A tyrosine sits on a strand in the middle of this binding site, offering a partner both an aromatic ring and a backbone to hydrogen-bond with. It belongs to a fibronectin type-III domain-containing protein from Marinifilum, and the binder is a nanobody.

The target, possibly one domain of the protein: MKNHWTIISKYMLLILMVCNFSSCDNDDTKELEVEIILNKVSYLEFYDSERYQFSWDVESEEHHDFKYSLLLGTTGDNLEVKAKNLEQKYYDVKELEVGTTYYWQVEVIHRGITKKSHISVYKVYDVNDNSLR

The starting nanobody: QVQLVESGGRLVQTGGSLRLSCAASGDTDGIDNMGWFRQAPGKEREFVAAILWSNGTTYYADSVAGRFTISRDNAKNTVALQMNSLKPEDTAIYYCAALVEVLLNPYKRYWGQGTQVTVSS

Backbone model:
């Protein structure tokens, strides 16, 4: 048991020394220094279809050409990529099921380094029951 | 409750231009988007254009894309539709519409009474 601890300690020390003297692997473990702000989902009915705009903002000390991915799912622990390689800070989803609660998240990407936002929730309501004419 | 009042509909010649305006009043704090629909006699109401209130993203029906421009003035709670290169098939009653977030995050749609646009040949 002490031999396992001593071996682990030696590897941990070696890893720290490599990171301290080189920029090679430290950049792979860095998190992007951004704040991701998820906006209210907007509902639009036009053409012969409905659209839901998911939008976000990104605050960063440095200006970068970020790429984005939108993740969407019906449970909070199983979000799937809905759109990727986005250059705009929004994406229109054409079809969502009325009465369903959706969970969504944005991933910001720069030079292979990524950061995920918190997960936000959107429940799809039937607006036709509340329409005035 | 939100009230929508359209203005600017009139008779114009083919190839002409016209600007519609719509003012929203009442409980306007929850406006998500505003836009325009139109209905020609004997036809179903169809979407024309919409603009998101938060970020200004615009949407257009294919039949009007490139000819019509929607814009907004959030301070005045107004939306405008600039209509260029008008055709006889653009003849319709144009309705302003707003989608407004109400209590507990449901949306409610409001309609204006409409303004007549007539495009003569």
């Amino acid at each position: 048991m002490k031999n396992h601890w001593t071996i682990i300690s030696k590897y941990m020390l070696l890893i720290l020394m490599v990171c301290n003297f080189s920029s090679c692997d430290n950049d792979d473990t860095k998190e992007l220094e951004v704040e991701i702000i998820l906006n209210k989902v907007s509902y639009l009915e036009f053409y012969d279809s409905e659209r839901y705009q998911f939008s976000w903002d990104v605050e960063s000390e440095e200006h970068h050409d970020f790429k984005y991915s939108l993740l969407l799912g019906t449970t909070g622990d199983n979000l799937e990529v809905k759109a990727k390689n986005l250059e705009q800070k929004y994406y229109d989803v054409k079809e969502l099921e009325v009465g369903t609660t959706y969970y969504w998240q944005v991933e910001v990407i720069h030079r292979g380094i990524t950061k995920k936002s918190h997960i936000s929730v959107y429940k799809v309501y039937d607006v036709n029951d509340n329409s005035l004419r | 409750q939100v009230q929508l009042v359209e203005s600017g509909g009139r008779l114009v010649q083919t190839g002409g231009s016209l600007r519609l305006s719509c003012a929203a009043s009442g409980d306007t704090d929850g406006i998500d988007n505003m836009g325009w629909f139109r209905q020609a006699p004997g036809k179903e109401r169809e979407f024309v254009a919409a603009i998101l209130w938060s970020n200004g993203t615009t949407y257009y029906a294919d039949s009007v894309a490139g000819r019509f421009t929607i814009s907004r003035d959030n301070a005045k709670n107004t939306v405008a539709l600039q209509m260029n290169s008008l055709k006889p098939e653009d003849t319709a009653i144009y309705y302003c519409a707003a989608l407004v977030e109400v209590l507990l995050n449901p949306y409610k749609r409001y309609w204006g009474q409409g303004t007549q646009v007539t495009v003569s040949s």

All structures and binding effects here are predictions, so experiments might tell a different story. Residues are numbered sequentially along each chain, without an antibody scheme, and every substitution is in the binder.

## Two loops at once

Problem: What does L52H/L104W do to affinity for the target?

Solution: It sharply lowers predicted affinity. In the starting binder, Leu52 of CDR2 rests against the target's Ser42, Leu44 and Gln53, while Leu104 of CDR3 hydrogen-bonds through its backbone to target Tyr125. The mutant has no reliable bound structure, and either substitution could be responsible.

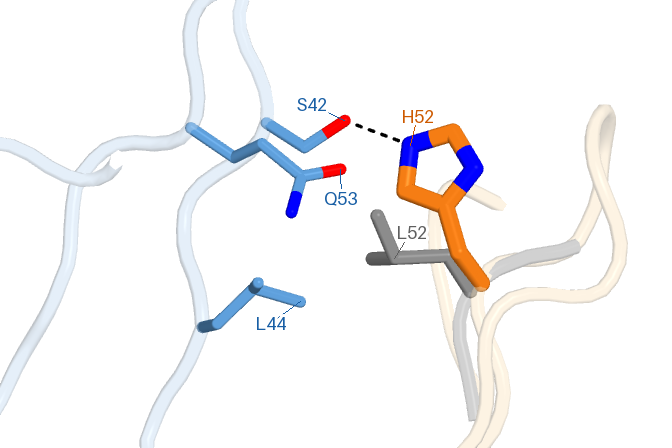
L52H beside target Ser42, Leu44 and Gln53, with the old side chain gray, the new one orange and target residues blue. These views use one predicted model apiece and draw its polar contacts as dashes; only those that persist from model to model count as bonds in the text.

## Histidine at 52

Problem: Does L52H alone help or hurt?

Solution: It hurts predicted binding badly, again leaving the nanobody without a convincing placement. This substitution is therefore damaging by itself. A polar ring is probably a poor replacement for leucine against the target's greasy Leu44.

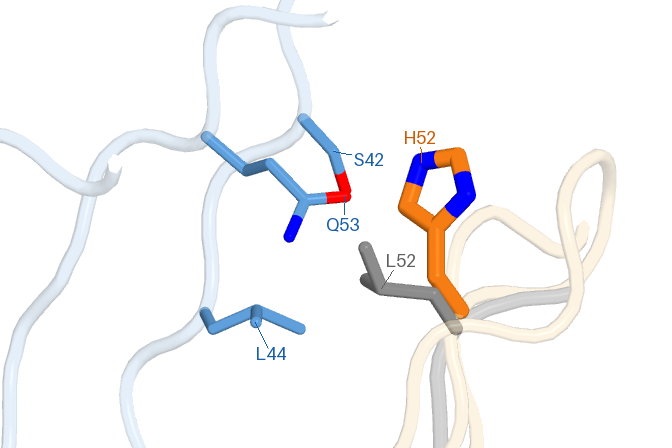
L52H with target Ser42, Leu44 and Gln53.

## Serine at 105

Problem: Is N105S better, worse or the same as the best design so far?

Solution: About the same, as modelled. Asn105 in CDR3 only grazes target Tyr125, and serine finds no lasting partner, so there seems little to lose. The starting design stays.

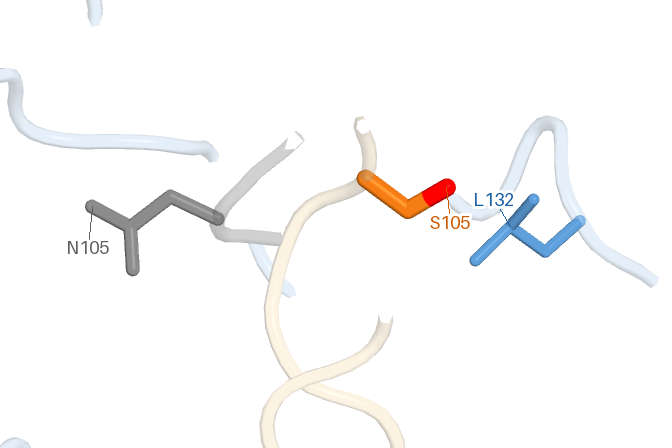
N105S near target Leu132, with the old binder overlaid on the new pose.

## A pair in CDR1

Problem: What's the binding verdict on D32N/N33L?

Solution: Unfavorable, with much weaker predicted binding. The binder's Asp32 and Asn33 both hydrogen-bond to the backbone of target Tyr43, the central tyrosine. Asp32 also bonds to target Ser42, and Asn33 leans on target Leu44. The mutant cannot be placed reliably, perhaps because removing a charge and a polar side chain loosens this hold on the strand.

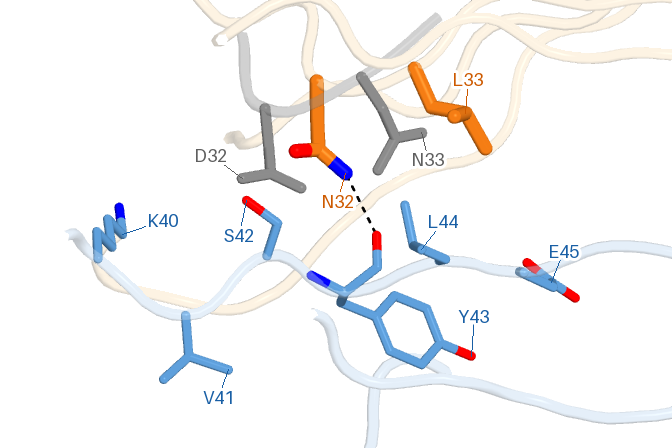
D32N/N33L along the target stretch from Lys40 to Glu45.

## Leucine at 32, tryptophan at 59

Problem: Is D32L/Y59W a poorer binder than the best design so far?

Solution: Yes, it is predicted to be far poorer, with no trustworthy pose. Leucine cannot make Asp32's side-chain hydrogen bonds. Tyr59 in CDR2 lies against target Leu44, Phe46 and Asp92 and hydrogen-bonds to Gln53 and Asp92, an arrangement that bulkier tryptophan may disrupt. The two effects cannot be separated here.

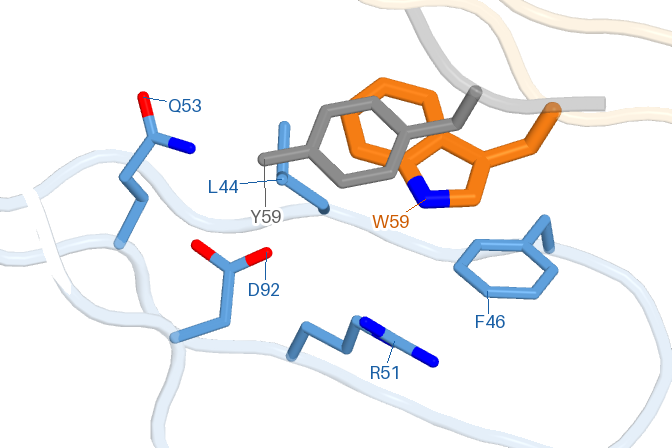
Y59W among target Leu44, Phe46, Arg51, Gln53 and Asp92.

## Glycine at 104

Problem: What does L104G do to affinity?

Solution: Nothing meaningful; predicted affinity holds steady. This CDR3 position loses its backbone hydrogen bond to target Tyr125, suggesting that neither the bond nor the leucine contributes much. The starting design is kept.

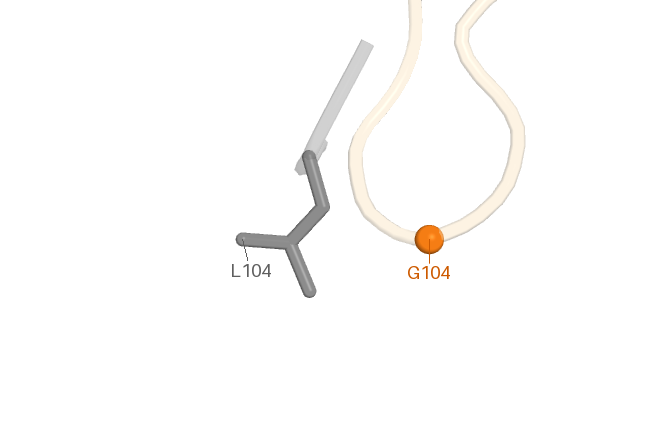
L104G, with the old binder overlaid on the new pose and no target residue near enough to draw.

## Valine at 52, tryptophan at 107

Problem: Does L52V/Y107W help or hurt?

Solution: It helps predicted binding, and this mutant becomes the best design so far. Val52 gives up target Ser42 and Gln53 but keeps the hydrophobic contact with Leu44. In CDR3, Tyr107 touches target Tyr43 and Val127 and bonds to the Val41 backbone. Its replacement, Trp107, keeps Val127 and pairs backbone to backbone with target Asn128. Either substitution could account for the gain.

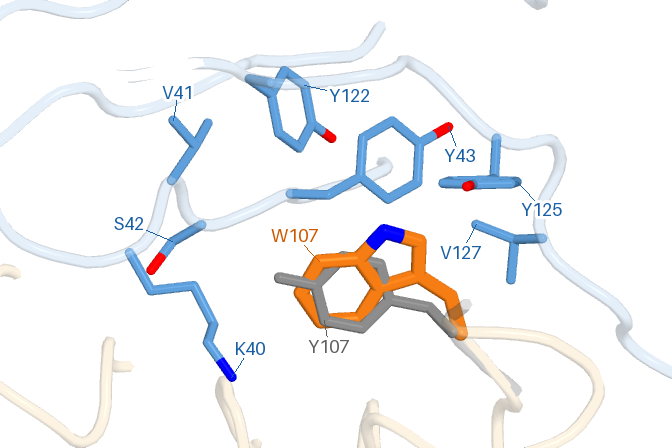
Y107W with target residues including Val41, Tyr43, Tyr125 and Val127.

## Histidine at 32

Problem: Is D32H better, worse or the same as the best design so far?

Solution: Far worse in the prediction. His32 merely brushes target Val41 and Ser42, and aspartate's hydrogen bonds to Ser42 and the Tyr43 backbone disappear. A new contact between binder Trp107 and target Tyr125 does not compensate. The compact carboxylate appears well matched to this strand.

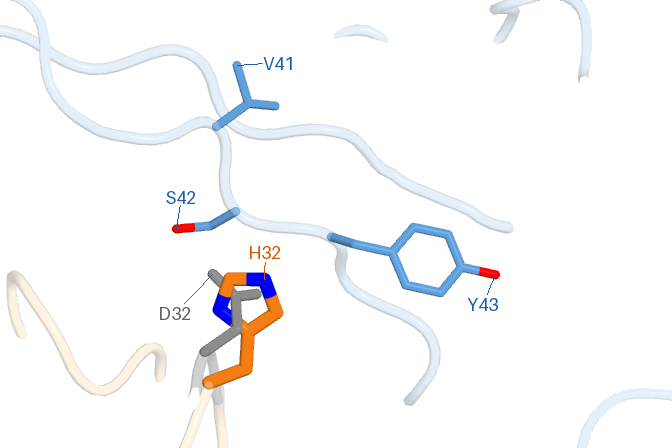
D32H beside target Val41, Ser42 and Tyr43.

## Positions 57, 99 and 109

Problem: What's the binding verdict on T57I/L99V/R109T?

Solution: Unfavorable, with weaker computed binding. In CDR2, Ile57 still touches target Tyr90 but lacks threonine's hydrogen bond to Gln53. In CDR3, Leu99 sits against target Tyr43 and Val127, whereas the shorter valine hardly reaches Tyr43. Thr109 loses arginine's salt bridge to target Glu45 and its backbone pairing with Asn128.

Elsewhere, binder Phe37 gains contact with target Phe46 and binder Trp107 bonds to target Tyr122, but binder Asp32 releases the Tyr43 backbone. The losses presumably outweigh the gains.

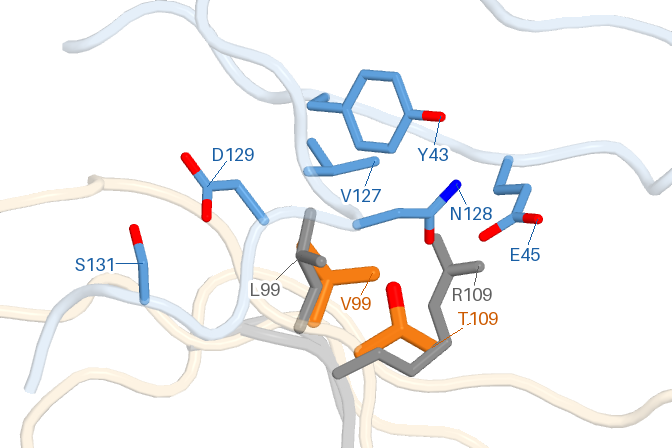
R109T and L99V with target residues including Tyr43, Glu45, Val127 and Asn128.

## Positions 52, 55 and 109

Problem: Is V52S/N55S/R109H a poorer binder than the best design so far?

Solution: Yes, it is expected to be much poorer, and its placement is uncertain. Three interactions are at stake: binder Val52 against target Leu44, binder Asn55's hydrogen bond to target Gln53, and binder Arg109's salt bridge to target Glu45. Serine may be too polar for the first and too short for the second, while histidine is usually uncharged.

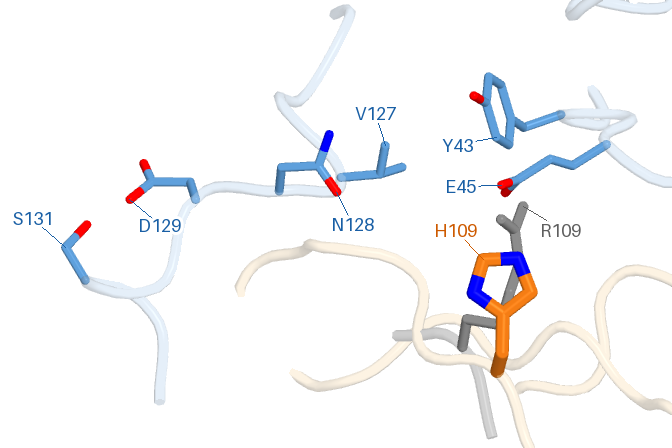
R109H with target residues including Glu45, Val127 and Asn128.

## Three substitutions in CDR3

Problem: What does L99I/E101Q/L104G do to affinity?

Solution: It raises predicted affinity, and all three substitutions carry forward. Their own contacts do not explain why. Ile99 keeps target Tyr43 but loses Val127, Gln101 trades a salt bridge with target Lys40 for glancing contacts with Lys40 and Tyr125, and Gly104 skims Tyr125 where leucine had no stable partner.

Binder Trp107, however, gains packing with target Tyr125, a hydrogen bond to Tyr122 and backbone pairing with Asp126. Together, the substitutions may let the loop settle more closely along the target.

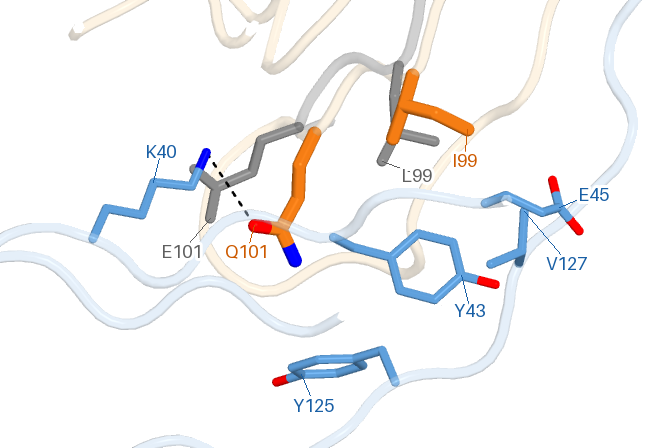
L99I and E101Q with target Lys40, Tyr43, Glu45, Tyr125 and Val127.

## Two charged positions

Problem: Does D32Y/R109S help or hurt?

Solution: It hurts severely in the prediction, and no dependable complex emerges. Tyrosine is probably too large to reproduce Asp32's hydrogen bonds. Binder Arg109 now touches target Val127 and pairs with the Asn128 and Asn130 backbones, besides bridging to Glu45. Serine has neither its reach nor its charge, though each substitution's share of the loss is unknown.

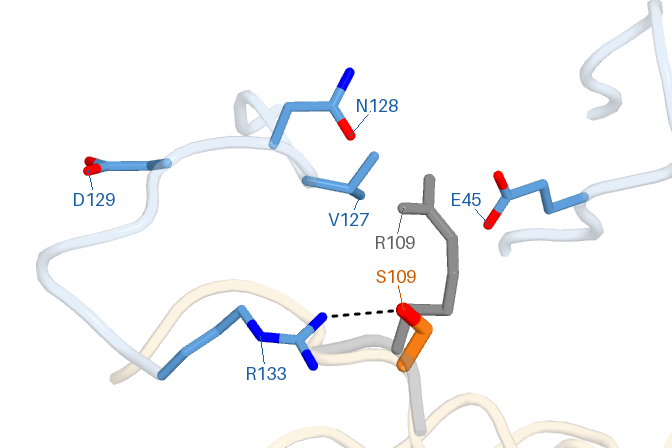
R109S with target Glu45, Val127, Asn128, Asp129 and Arg133.

## Tyrosine at 107

Problem: Is W107Y better, worse or the same as the best design so far?

Solution: Better, by prediction, so the original tyrosine returns. It drops tryptophan's contact with target Ser42 but keeps the packing against Tyr43, Tyr125 and Val127, the hydrogen bond to Tyr122, and the backbone pairing with Asp126 and Asn128.

Such similar contacts leave the gain unexplained, although the smaller ring may fit the altered loop more comfortably. The result hints that Val52 drove the earlier improvement, but CDR3 has changed since then.

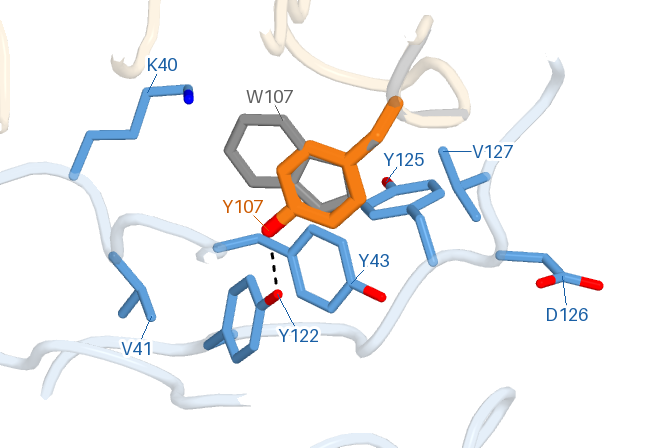
W107Y with target residues including Tyr43, Tyr122, Tyr125 and Val127.

## Serine at 59

Problem: What's the binding verdict on Y59S?

Solution: Unfavorable, with far weaker modelled binding. Ser59 still touches target Phe46 and finds a hydrogen bond to Arg51, but loses Leu44, Gln53 and Asp92. A hydroxyl apparently is not enough without the ring that positions it and covers the hydrophobic surface.

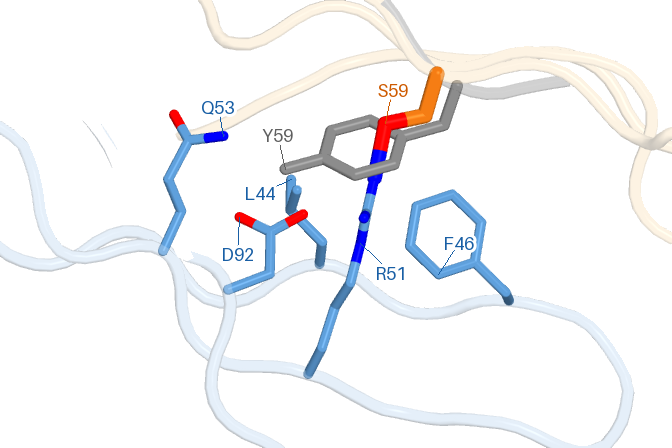
Y59S with target Leu44, Phe46, Arg51, Gln53 and Asp92.

## Arginine at 59

Problem: Is Y59R a poorer binder than the best design so far?

Solution: Yes, predicted binding falls steeply. Arg59 forms a salt bridge with target Asp92 and lies against Phe46 and Tyr90, yet loses Leu44 and Gln53. The binder's framework Glu44 also lets go of target Tyr47. Pairing charges seems a poor trade for tyrosine's combination of packing and hydrogen bonding.

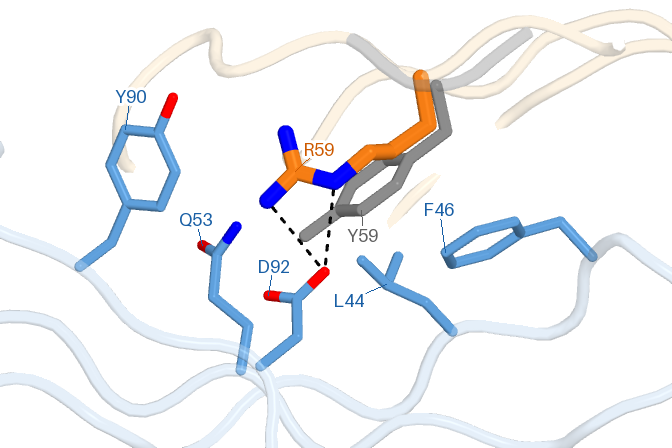
Y59R with target Leu44, Phe46, Gln53, Tyr90 and Asp92.

## What this target wants

The best design overall carries L52V/L99I/E101Q/L104G and is predicted to bind far better than the starting nanobody.

Its sequence: QVQLVESGGRLVQTGGSLRLSCAASGDTDGIDNMGWFRQAPGKEREFVAAIVWSNGTTYYADSVAGRFTISRDNAKNTVALQMNSLKPEDTAIYYCAAIVQVLGNPYKRYWGQGTQVTVSS

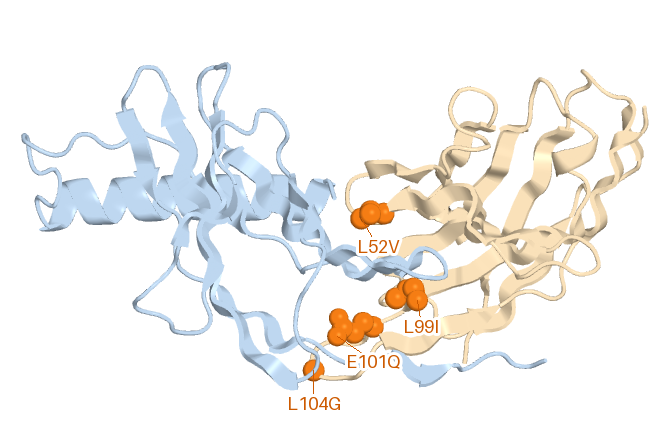
The final complex, with the target pale blue, the binder pale orange and side chains that differ from the start as orange spheres.

In CDR1, the predictions favor small polar residues. Asp32 and Asn33 hydrogen-bond to the target's Tyr43 backbone, and in the final design Asp32 also engages Ser42 and Lys40.

In CDR2, they favor an aliphatic residue at 52 against target Leu44, and tyrosine at 59 to span the target's Leu44, Phe46, Gln53 and Asp92. Binder Asn55 and Thr57 add hydrogen bonds to Gln53, though neither is tested alone.

In CDR3, they favor an aromatic residue at 107, preferably tyrosine in the final loop, and Arg109 opposite target Glu45, with both backbones paired along the target's Asp126 to Asn130 stretch. Binder positions 104 and 105 tolerate smaller residues, and 101 need not be charged when Ile99 and Gly104 accompany it.

The clearest things to avoid are histidine at binder positions 32 or 52 and serine or arginine at 59, each of which greatly weakens predicted binding alone. Replacing Arg109 also looks risky, since every mutant lacking it fares worse, although all of those carry other substitutions too.